# Antibody Fv design against PTS lactose/cellobiose transporter subunit IIA

This helical site poses a problem of mixed chemistry: a binder must cover aliphatic side chains and exposed backbone at glycines while accommodating a neighbouring cluster of carboxylates. The target is PTS lactose/cellobiose transporter subunit IIA from Bacillales, possibly a single domain of it. All structures and binding effects here are model predictions, and experiments might show otherwise.

Target sequence: MNYEETMMQLILHGGNARGAAYEALDKAEEYQFDEAEKLLQEAHEEFLKAHKFQTQLIQSQEEGTVPSFFMIHAQDHVMTAQAELQLIKRLIRQIRQIEKFEKRLEELEKKVGQNE

Starting Fv: VH: QVQLTESGPGLVAPSQSLSITCTVSGFGLEGFGVHWVRQPPGKGLEWLVVIHSDYIELYNSALKSRLSISKDNSKSQVFLKMNSLQTDDTAMYYCARHSRLDYWGQGTTLTVSS VL: DIELTQSPATLSVTPGDSVSLSCRASQSVENAVHWYQQKSHESPRLLIKYANRRLSGIPSRFSGSGSGTDFTLSINSVETEDFGMYFCQQFFASSLTFGGGTKLEIK

The predicted pose of the binder on its target:
Amino acid sequence: MNYEETMMQLILHGGNARGAAYEALDKAEEYQFDEAEKLLQEAHEEFLKAHKFQTQLIQSQEEGTVPSFFMIHAQDHVMTAQAELQLIKRLIRQIRQIEKFEKRLEELEKKVGQNE
Amino acid sequence: QVQLTESGPGLVAPSQSLSITCTVSGFGLEGFGVHWVRQPPGKGLEWLVVIHSDYIELYNSALKSRLSISKDNSKSQVFLKMNSLQTDDTAMYYCARHSRLDYWGQGTTLTVSS
Amino acid sequence: DIELTQSPATLSVTPGDSVSLSCRASQSVENAVHWYQQKSHESPRLLIKYANRRLSGIPSRFSGSGSGTDFTLSINSVETEDFGMYFCQQFFASSLTFGGGTKLEIK
């Protein structure tokens, strides 16, 4: 696979990983945590594919050459996707706690309404 | 609720340019990319282009010289432009959400005719 | 570009029959195949992602299988609402491609 094809694979898999991560966040915001976890696994799978192509490019880089500007852009695409995936995982953990607090608040509101 | 809606001119003369708009709701273009796909009457689906949430664009290589894509996140709109239209560009044009094209618009028909 | 060849082009069946639709890739695409349904006058609808992962809300009579170059969409006990076009799509290469489609029609 040539340099340009490998760059396009980085962009494809990085975008797929980011897309799946945001879908997972959407599902978690609806408290559909099992579906969110499946989507995070899909995002991880896509990121592993992107990382594989990134490694191939690093290993095939000839000494004394510089990456093209488009290659730098493709690399940023992958790295920002990785950063967003990690932050989304953290956000989903917080949403799980929000669901727990909402359930507890609803139970307390029922008790207060019954006693008053 | 995730929705995509295409709007375009309907009828265009040969050699002119197409401009069509995808308006989205229920999700943000800051997190999701959008694809354009077309379907000639009675035929299959042809992928055209994607714009990712971070503005990286990938094009169908056969059509790249005639296509451009852009977006305005604040308006929730994605714009497709295609130059040098020919009669075989007559098709239904769809926008669909990246990454797995899980939500599609209803499509807008483009007819390229004298 | 990776070419996807779907067969048969048309499949005529009676409701209640079980069917299999084939998609063959010109090179290995691993599990990077999606399946779509398109009913008359409607937009495509995603059914199966990653060859065998059914979307939430899709009836359990739909299933997908395969990897590499050969993929199958199966419909157990076809219902009247299942008639229409079915497309496979690969997302292994950066230039996304669809198969030519299989028309599922009433006998």
């Amino acid at each position: 696979m040539n340099y340009e094809e490998t760059m396009m694979q980085l962009i494809l898999h990085g975008g797929n990983a980011r897309g799946a991560a945001y879908e997972a966040l959407d599902k978690a915001e609806e408290y559909q945590f099992d579906e969110a976890e499946k989507l995070l696994q899909e995002a991880h799978e896509e990121f592993l594919k992107a990382h594989k192509f990134q490694t191939q490019l690093i290993q095939s880089q000839e000494e004394g050459t510089v990456p093209s500007f488009f290659m730098i852009h493709a690399q940023d695409h992958v790295m920002t996707a990785q950063a967003e995936l990690q932050l989304i995982k953290r956000l989903i953990r917080q949403i799980r706690q929000i669901e727990k607090f909402e359930k507890r608040l609803e139970e307390l509101e029922k008790k207060v309404g019954q006693n008053e | 609720q995730v929705q995509l809606t295409e709007s375009g001119p309907g009828l265009v003369a040969p050699s002119q340019s197409l401009s069509i708009t995808c308006t989205v709701s229920g999700f943000g273009l800051e997190g999701f990319g959008v694809h354009w796909v077309r379907q000639p009457p009675g035929k299959g689906l042809e992928w055209l282009v994607v714009i990712h949430s971070d503005y990286i664009e990938l094009y169908n290589s056969a059509l790249k010289s005639r296509l451009s894509i852009s977006k305005d996140n604040s308006k929730s709109q994605v714009f497709l432009k295609m130059n040098s239209l020919q009669t075989d560009d007559t098709a239904m044009y769809y926008c669909a959400r990246h990454s797995r094209l899980d939500y599609w618009g209803q499509g807008t028909t483009l007819t390229v005719s004298s | 570009d990776i070419e996807l060849t779907q067969s048969p082009a048309t499949l005529s069946v009676t409701p209640g029959d079980s069917v299999s639709l084939s998609c063959r890739a010109s090179q290995s695409v691993e599990n990077a195949v999606h399946w779509y349904q398109q009913k008359s006058h409607e937009s495509p609808r995603l059914l199966i992602k990653y060859a065998n992962r059914r979307l939430s809300g899709i009836p359990s009579r739909f299933s997908g299988s395969g990897s590499g170059t050969d993929f199958t969409l199966s419909i157990n006990s076809v219902e009247t609402e299942d008639f229409g076009m079915y497309f496979c799509q690969q997302f292994f290469a950066s230039s996304l491609t669809f198969g030519g489609g299989t028309k599922l029609e009433i006998k």

Numbering is sequential along each chain. Binder residues are marked VH or VL, and all others belong to the target. Each mutant is built on the running best and compared with it.

## VH p.Leu58Phe

VH Leu58, in CDR-H2, rests against Ile11. With phenylalanine, the modelled interface deteriorates sharply. No reliable pose emerges, so a poor fit for the rigid ring can only be conjectured.

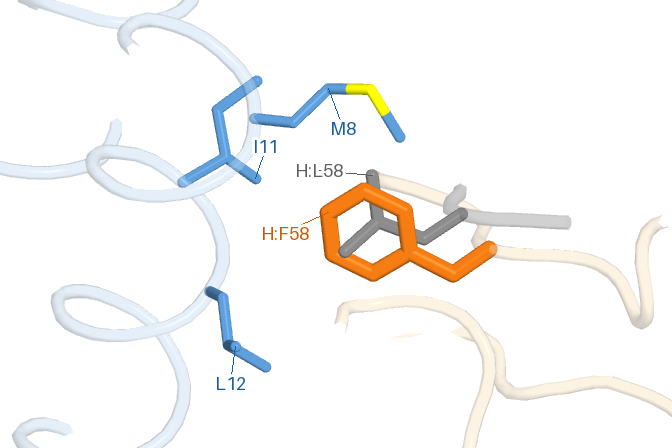
VH p.Leu58Phe near target Met8, Ile11 and Leu12, with the old side chain gray, the new one orange and target residues blue. The close-ups each come from a single predicted structure, whose polar contacts are dashed; a bond that most other predictions lack is treated as absent in the text.

## VL p.Tyr50Phe

VL Tyr50, in CDR-L2, lies against Glu42 and Glu46 and hydrogen-bonds to the latter. The modelled interface deteriorates greatly on removing its hydroxyl. The pose becomes uncertain, but a ring among carboxylates plausibly needs that donor.

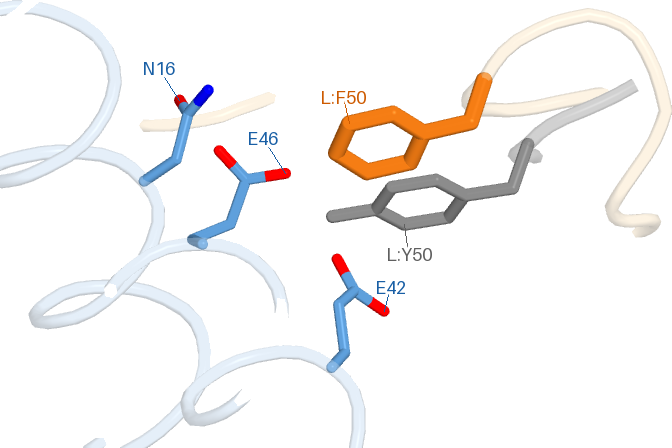
VL p.Tyr50Phe with target Asn16, Glu42 and Glu46.

## VH p.Ser53Trp

VH Ser53, in CDR-H2, only grazes Arg18. Tryptophan makes the modelled interface deteriorate. The indole reaches Arg18, His77 and Thr80, and CDR-H1 gains backbone hydrogen bonds to Arg18. However, VH Asp54 loses its salt bridge to Arg18 and VH Phe32 leaves Asp26, which may outweigh the gains.

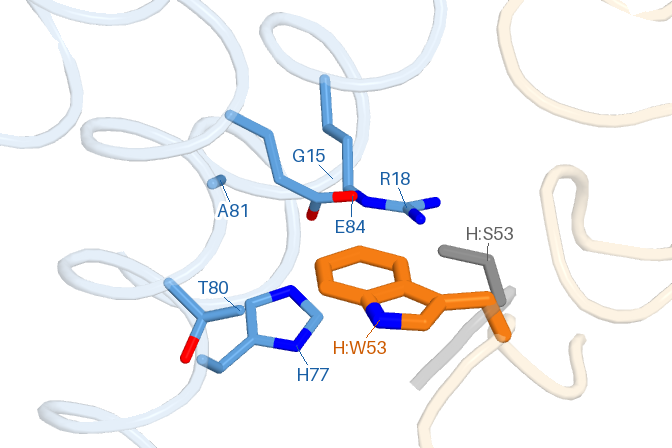
VH p.Ser53Trp with target Gly15, Arg18, His77, Thr80, Ala81 and Glu84.

## VH p.Ile56His

VH Ile56, in CDR-H2, contacts Ile11, His73 and His77. The modelled interface holds about steady with histidine, and isoleucine stays. The imidazole still meets Ile11 and His77 and hydrogen-bonds to His77 and the His73 backbone, perhaps just repaying the cost of burying a polar group.

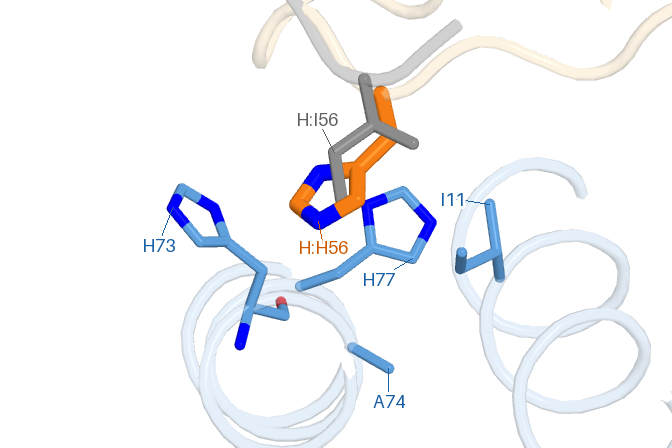
VH p.Ile56His with target Ile11, His73, Ala74 and His77.

## VL p.Arg53Leu

VL Arg53, in CDR-L2, forms salt bridges with Glu42 and Glu45. Here the modelled interface deteriorates markedly. Leucine merely brushes Glu42 and offers no countercharge, the likely problem on such an acidic surface.

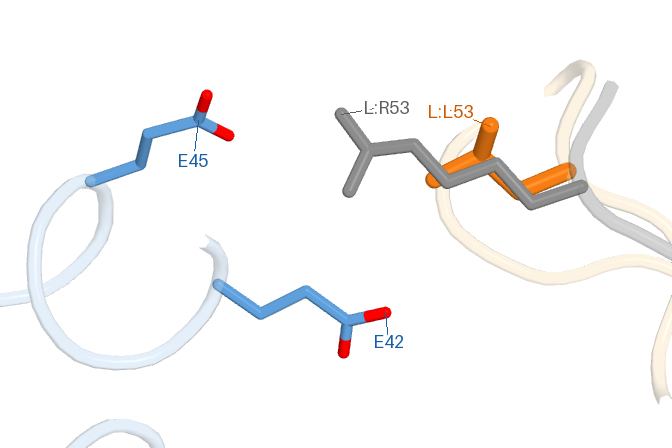
VL p.Arg53Leu with target Glu42 and Glu45.

## VH p.Arg100Ser

VH Arg100, in CDR-H3, pairs with the carboxylates of Glu23 and Glu42. With serine the modelled interface improves, and this mutant becomes the running best. Serine hardly reaches Glu23, but neighbouring VH Ser99 trades its Asn16 contact for a backbone hydrogen bond to Glu23. Shedding bulk may let the loop settle enough to offset the lost salt bridges.

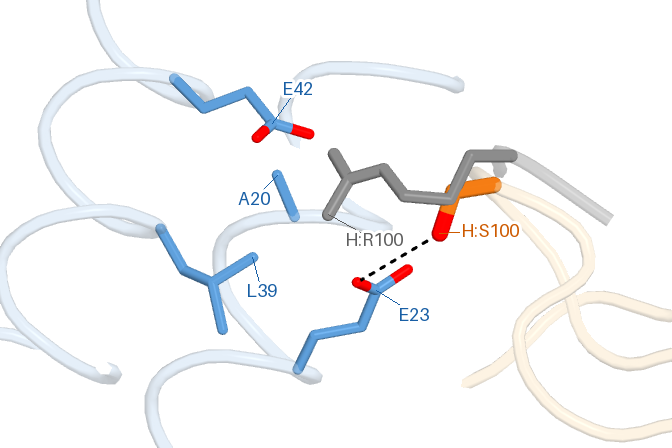
VH p.Arg100Ser with target Ala20, Glu23, Leu39 and Glu42.

## VL p.Ala93Ser

VL Ala93, in CDR-L3, sits in light contact with Gln9 and Leu12. The modelled interface improves, so the substitution joins VH p.Arg100Ser in the running best. Serine touches the same residues just as lightly, leaving the gain unexplained by contacts.

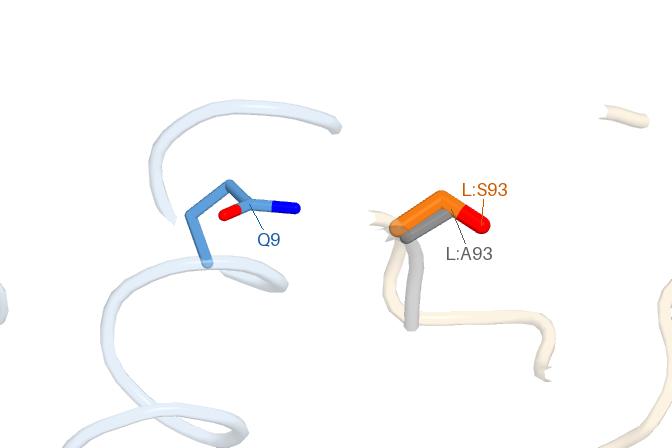
VL p.Ala93Ser with target Gln9.

## VL p.Ala32Phe

VL Ala32, in CDR-L1, has no persistent contact with the target. Given phenylalanine, the modelled interface deteriorates severely. The ring meets target Gln9, His13 and Phe53, while VH Ser99 loses its hydrogen bonds to Glu23. Extra bulk here probably displaces the Fv.

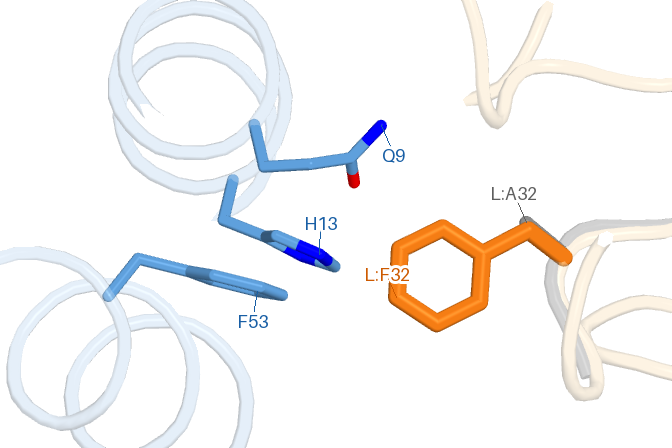
VL p.Ala32Phe with target Gln9, His13 and Phe53, the old binder overlaid on the new pose.

## VH p.Ser100Tyr

VH Ser100 of the running best just skims Glu23. Tyrosine causes the modelled interface to deteriorate steeply. It contacts Asn16 and hydrogen-bonds to Glu46, but other contacts rearrange, with VH Phe32 leaving Asp26 and VH His52 leaving Gly15. Since serine outperforms both arginine and tyrosine, this position seems to favor a small residue.

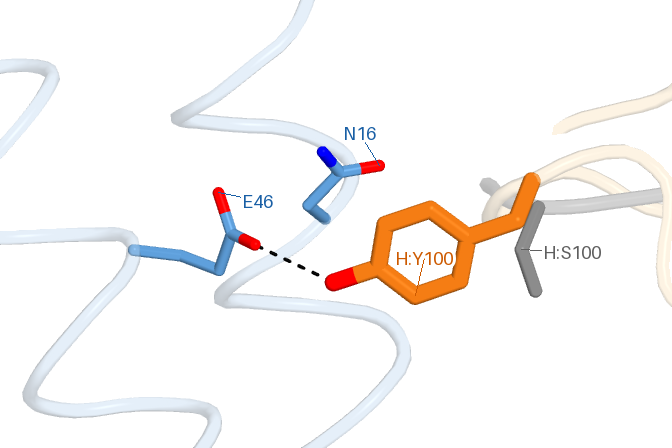
VH p.Ser100Tyr with target Asn16 and Glu46, the old binder overlaid on the new pose.

## VL p.Phe91Val

VL Phe91, in CDR-L3, lightly touches Leu12, Asn16 and Glu46. The modelled interface deteriorates with valine. The shorter side chain still grazes Leu12 and Asn16 but misses Glu46, suggesting that the ring fills useful space despite its faint contacts.

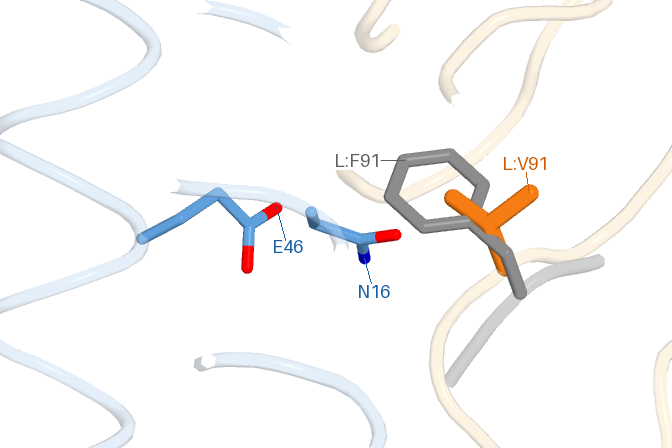
VL p.Phe91Val with target Asn16 and Glu46.

## VH p.Ser99Glu

VH Ser99, in CDR-H3, hydrogen-bonds to Glu23 through both backbone and side chain. On changing it to glutamate, the modelled interface deteriorates substantially. The backbone bond survives and the side chain meets Asn16 and Gly19, but its carboxylate lies near Glu23, Glu42 and Glu46. Repulsion is the likely cause.

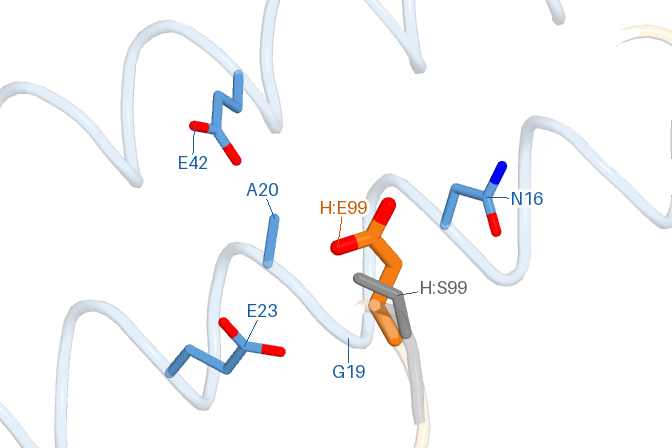
VH p.Ser99Glu with target Asn16, Gly19, Ala20, Glu23 and Glu42.

## VH p.Ile56Ser

VH Ile56 still lies against Ile11, His73 and His77. Serine leaves the modelled interface essentially unchanged and is not carried forward. It touches and hydrogen-bonds to His77, while VH His52 picks up Ile11. Together with the histidine result, this suggests a tolerant position where polar contacts can replace hydrophobic ones.

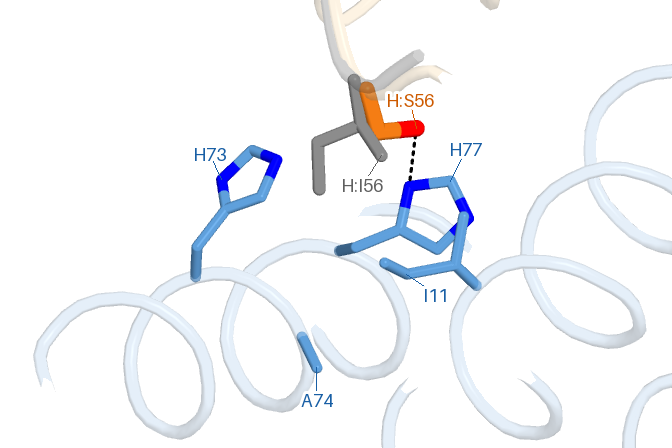
VH p.Ile56Ser with target Ile11, His73, Ala74 and His77.

## VH p.His98Arg

VH His98, in CDR-H3, covers Gly15 and Asn16 and hydrogen-bonds to the Gly15 backbone. The modelled interface deteriorates heavily with arginine. It reaches Gly19 and Ala20 and forms salt bridges with Glu23 and Glu42, but abandons Gly15, as does VH His52. A close fit against the helix apparently matters more than added charge pairing.

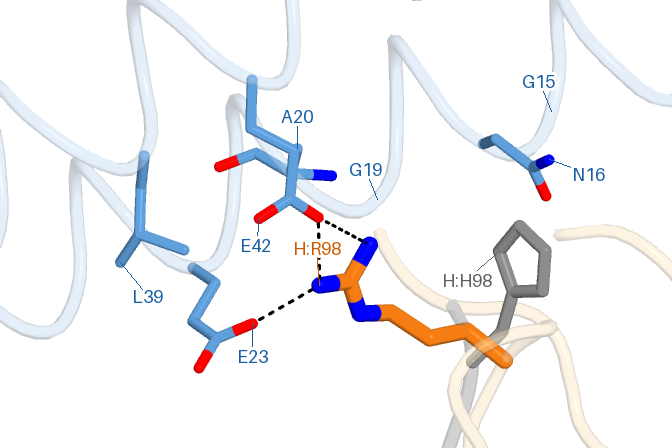
VH p.His98Arg with target Gly15, Asn16, Gly19, Ala20, Glu23, Leu39 and Glu42.

## VL p.Phe91Trp

VL Phe91 retains its glancing contacts with Leu12, Asn16 and Glu46. With tryptophan in its place, the modelled interface deteriorates sharply. The indole presses against Leu12 while VH Leu58 loses that residue. Although polar contacts appear elsewhere, the larger ring may crowd a space that valine underfills.

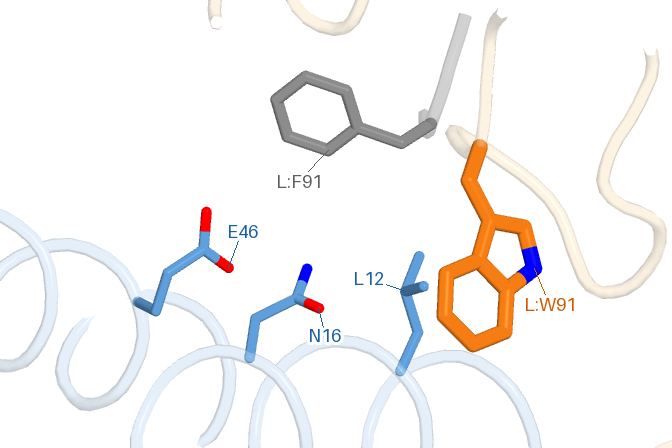
VL p.Phe91Trp with target Leu12, Asn16 and Glu46.

## VL p.Phe91Tyr

This substitution adds a hydroxyl to the VL Phe91 ring beside Leu12, Asn16 and Glu46. The modelled interface deteriorates greatly. Tyrosine makes the same faint contacts, which explain little, though VH Ser99 loses its backbone bond to Glu23. Taken with valine and tryptophan, it suggests a space suited to phenylalanine's size and nonpolar character.

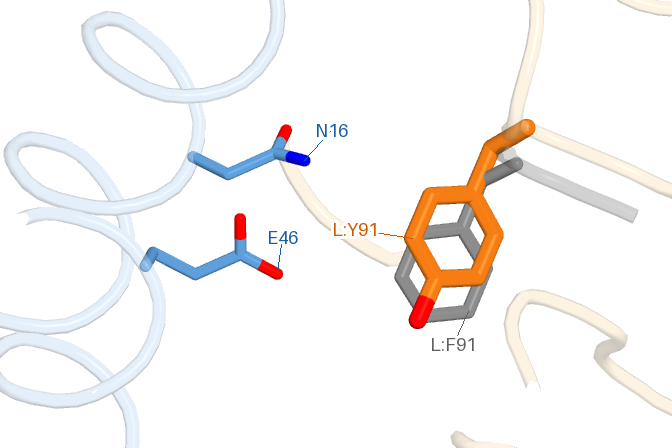
VL p.Phe91Tyr with target Asn16 and Glu46.

## The resulting design

The overall best is VH p.Arg100Ser + VL p.Ala93Ser. Its modelled interface improves greatly over the start and is predicted with confidence.

Final Fv: VH: QVQLTESGPGLVAPSQSLSITCTVSGFGLEGFGVHWVRQPPGKGLEWLVVIHSDYIELYNSALKSRLSISKDNSKSQVFLKMNSLQTDDTAMYYCARHSSLDYWGQGTTLTVSS VL: DIELTQSPATLSVTPGDSVSLSCRASQSVENAVHWYQQKSHESPRLLIKYANRRLSGIPSRFSGSGSGTDFTLSINSVETEDFGMYFCQQFFSSSLTFGGGTKLEIK

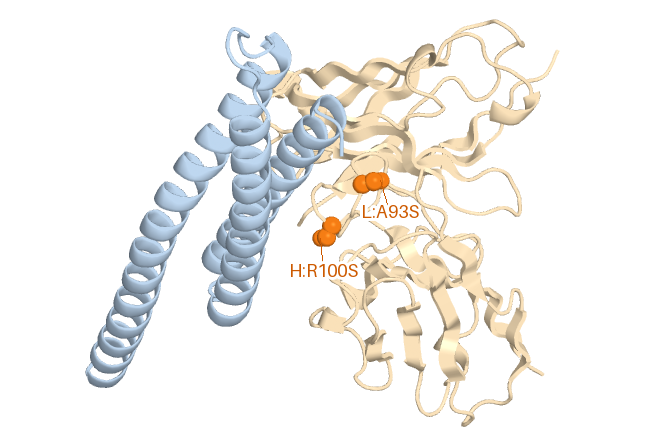
The whole final complex, with the target pale blue, the binder pale orange and the side chains of VH p.Arg100Ser + VL p.Ala93Ser as orange spheres.

## What this target wants

At the acidic cluster, the predictions favor well-placed donors and cations: VL Tyr50 for Glu46, VL Arg53 for Glu45 and VH Ser99 for Glu23. Against Gly15 and Asn16 they favor the compact ring of VH His98, and against Ile11 and Leu12 the aliphatic VH Leu58.

Other contacts persist without being tested by substitution. VL Lys49 pairs with Glu42, VH Arg97 with Asp26 and VH Asp54 with Arg18. VH Phe32 covers Tyr22, Glu23 and Asp26, while VH His52 meets Gly15 and His77.

Among positions with little direct contact, the predictions favor serine at VH 100 and VL 93, small residues at VH 53 and VL 32, and phenylalanine at VL 91. VH 56 accepts isoleucine, histidine or serine. The changes predicted to be worth avoiding are aromatic bulk in place of small residues, a carboxylate at VH 99, and arginine at VH 98 or VH 100, even though it forms salt bridges there.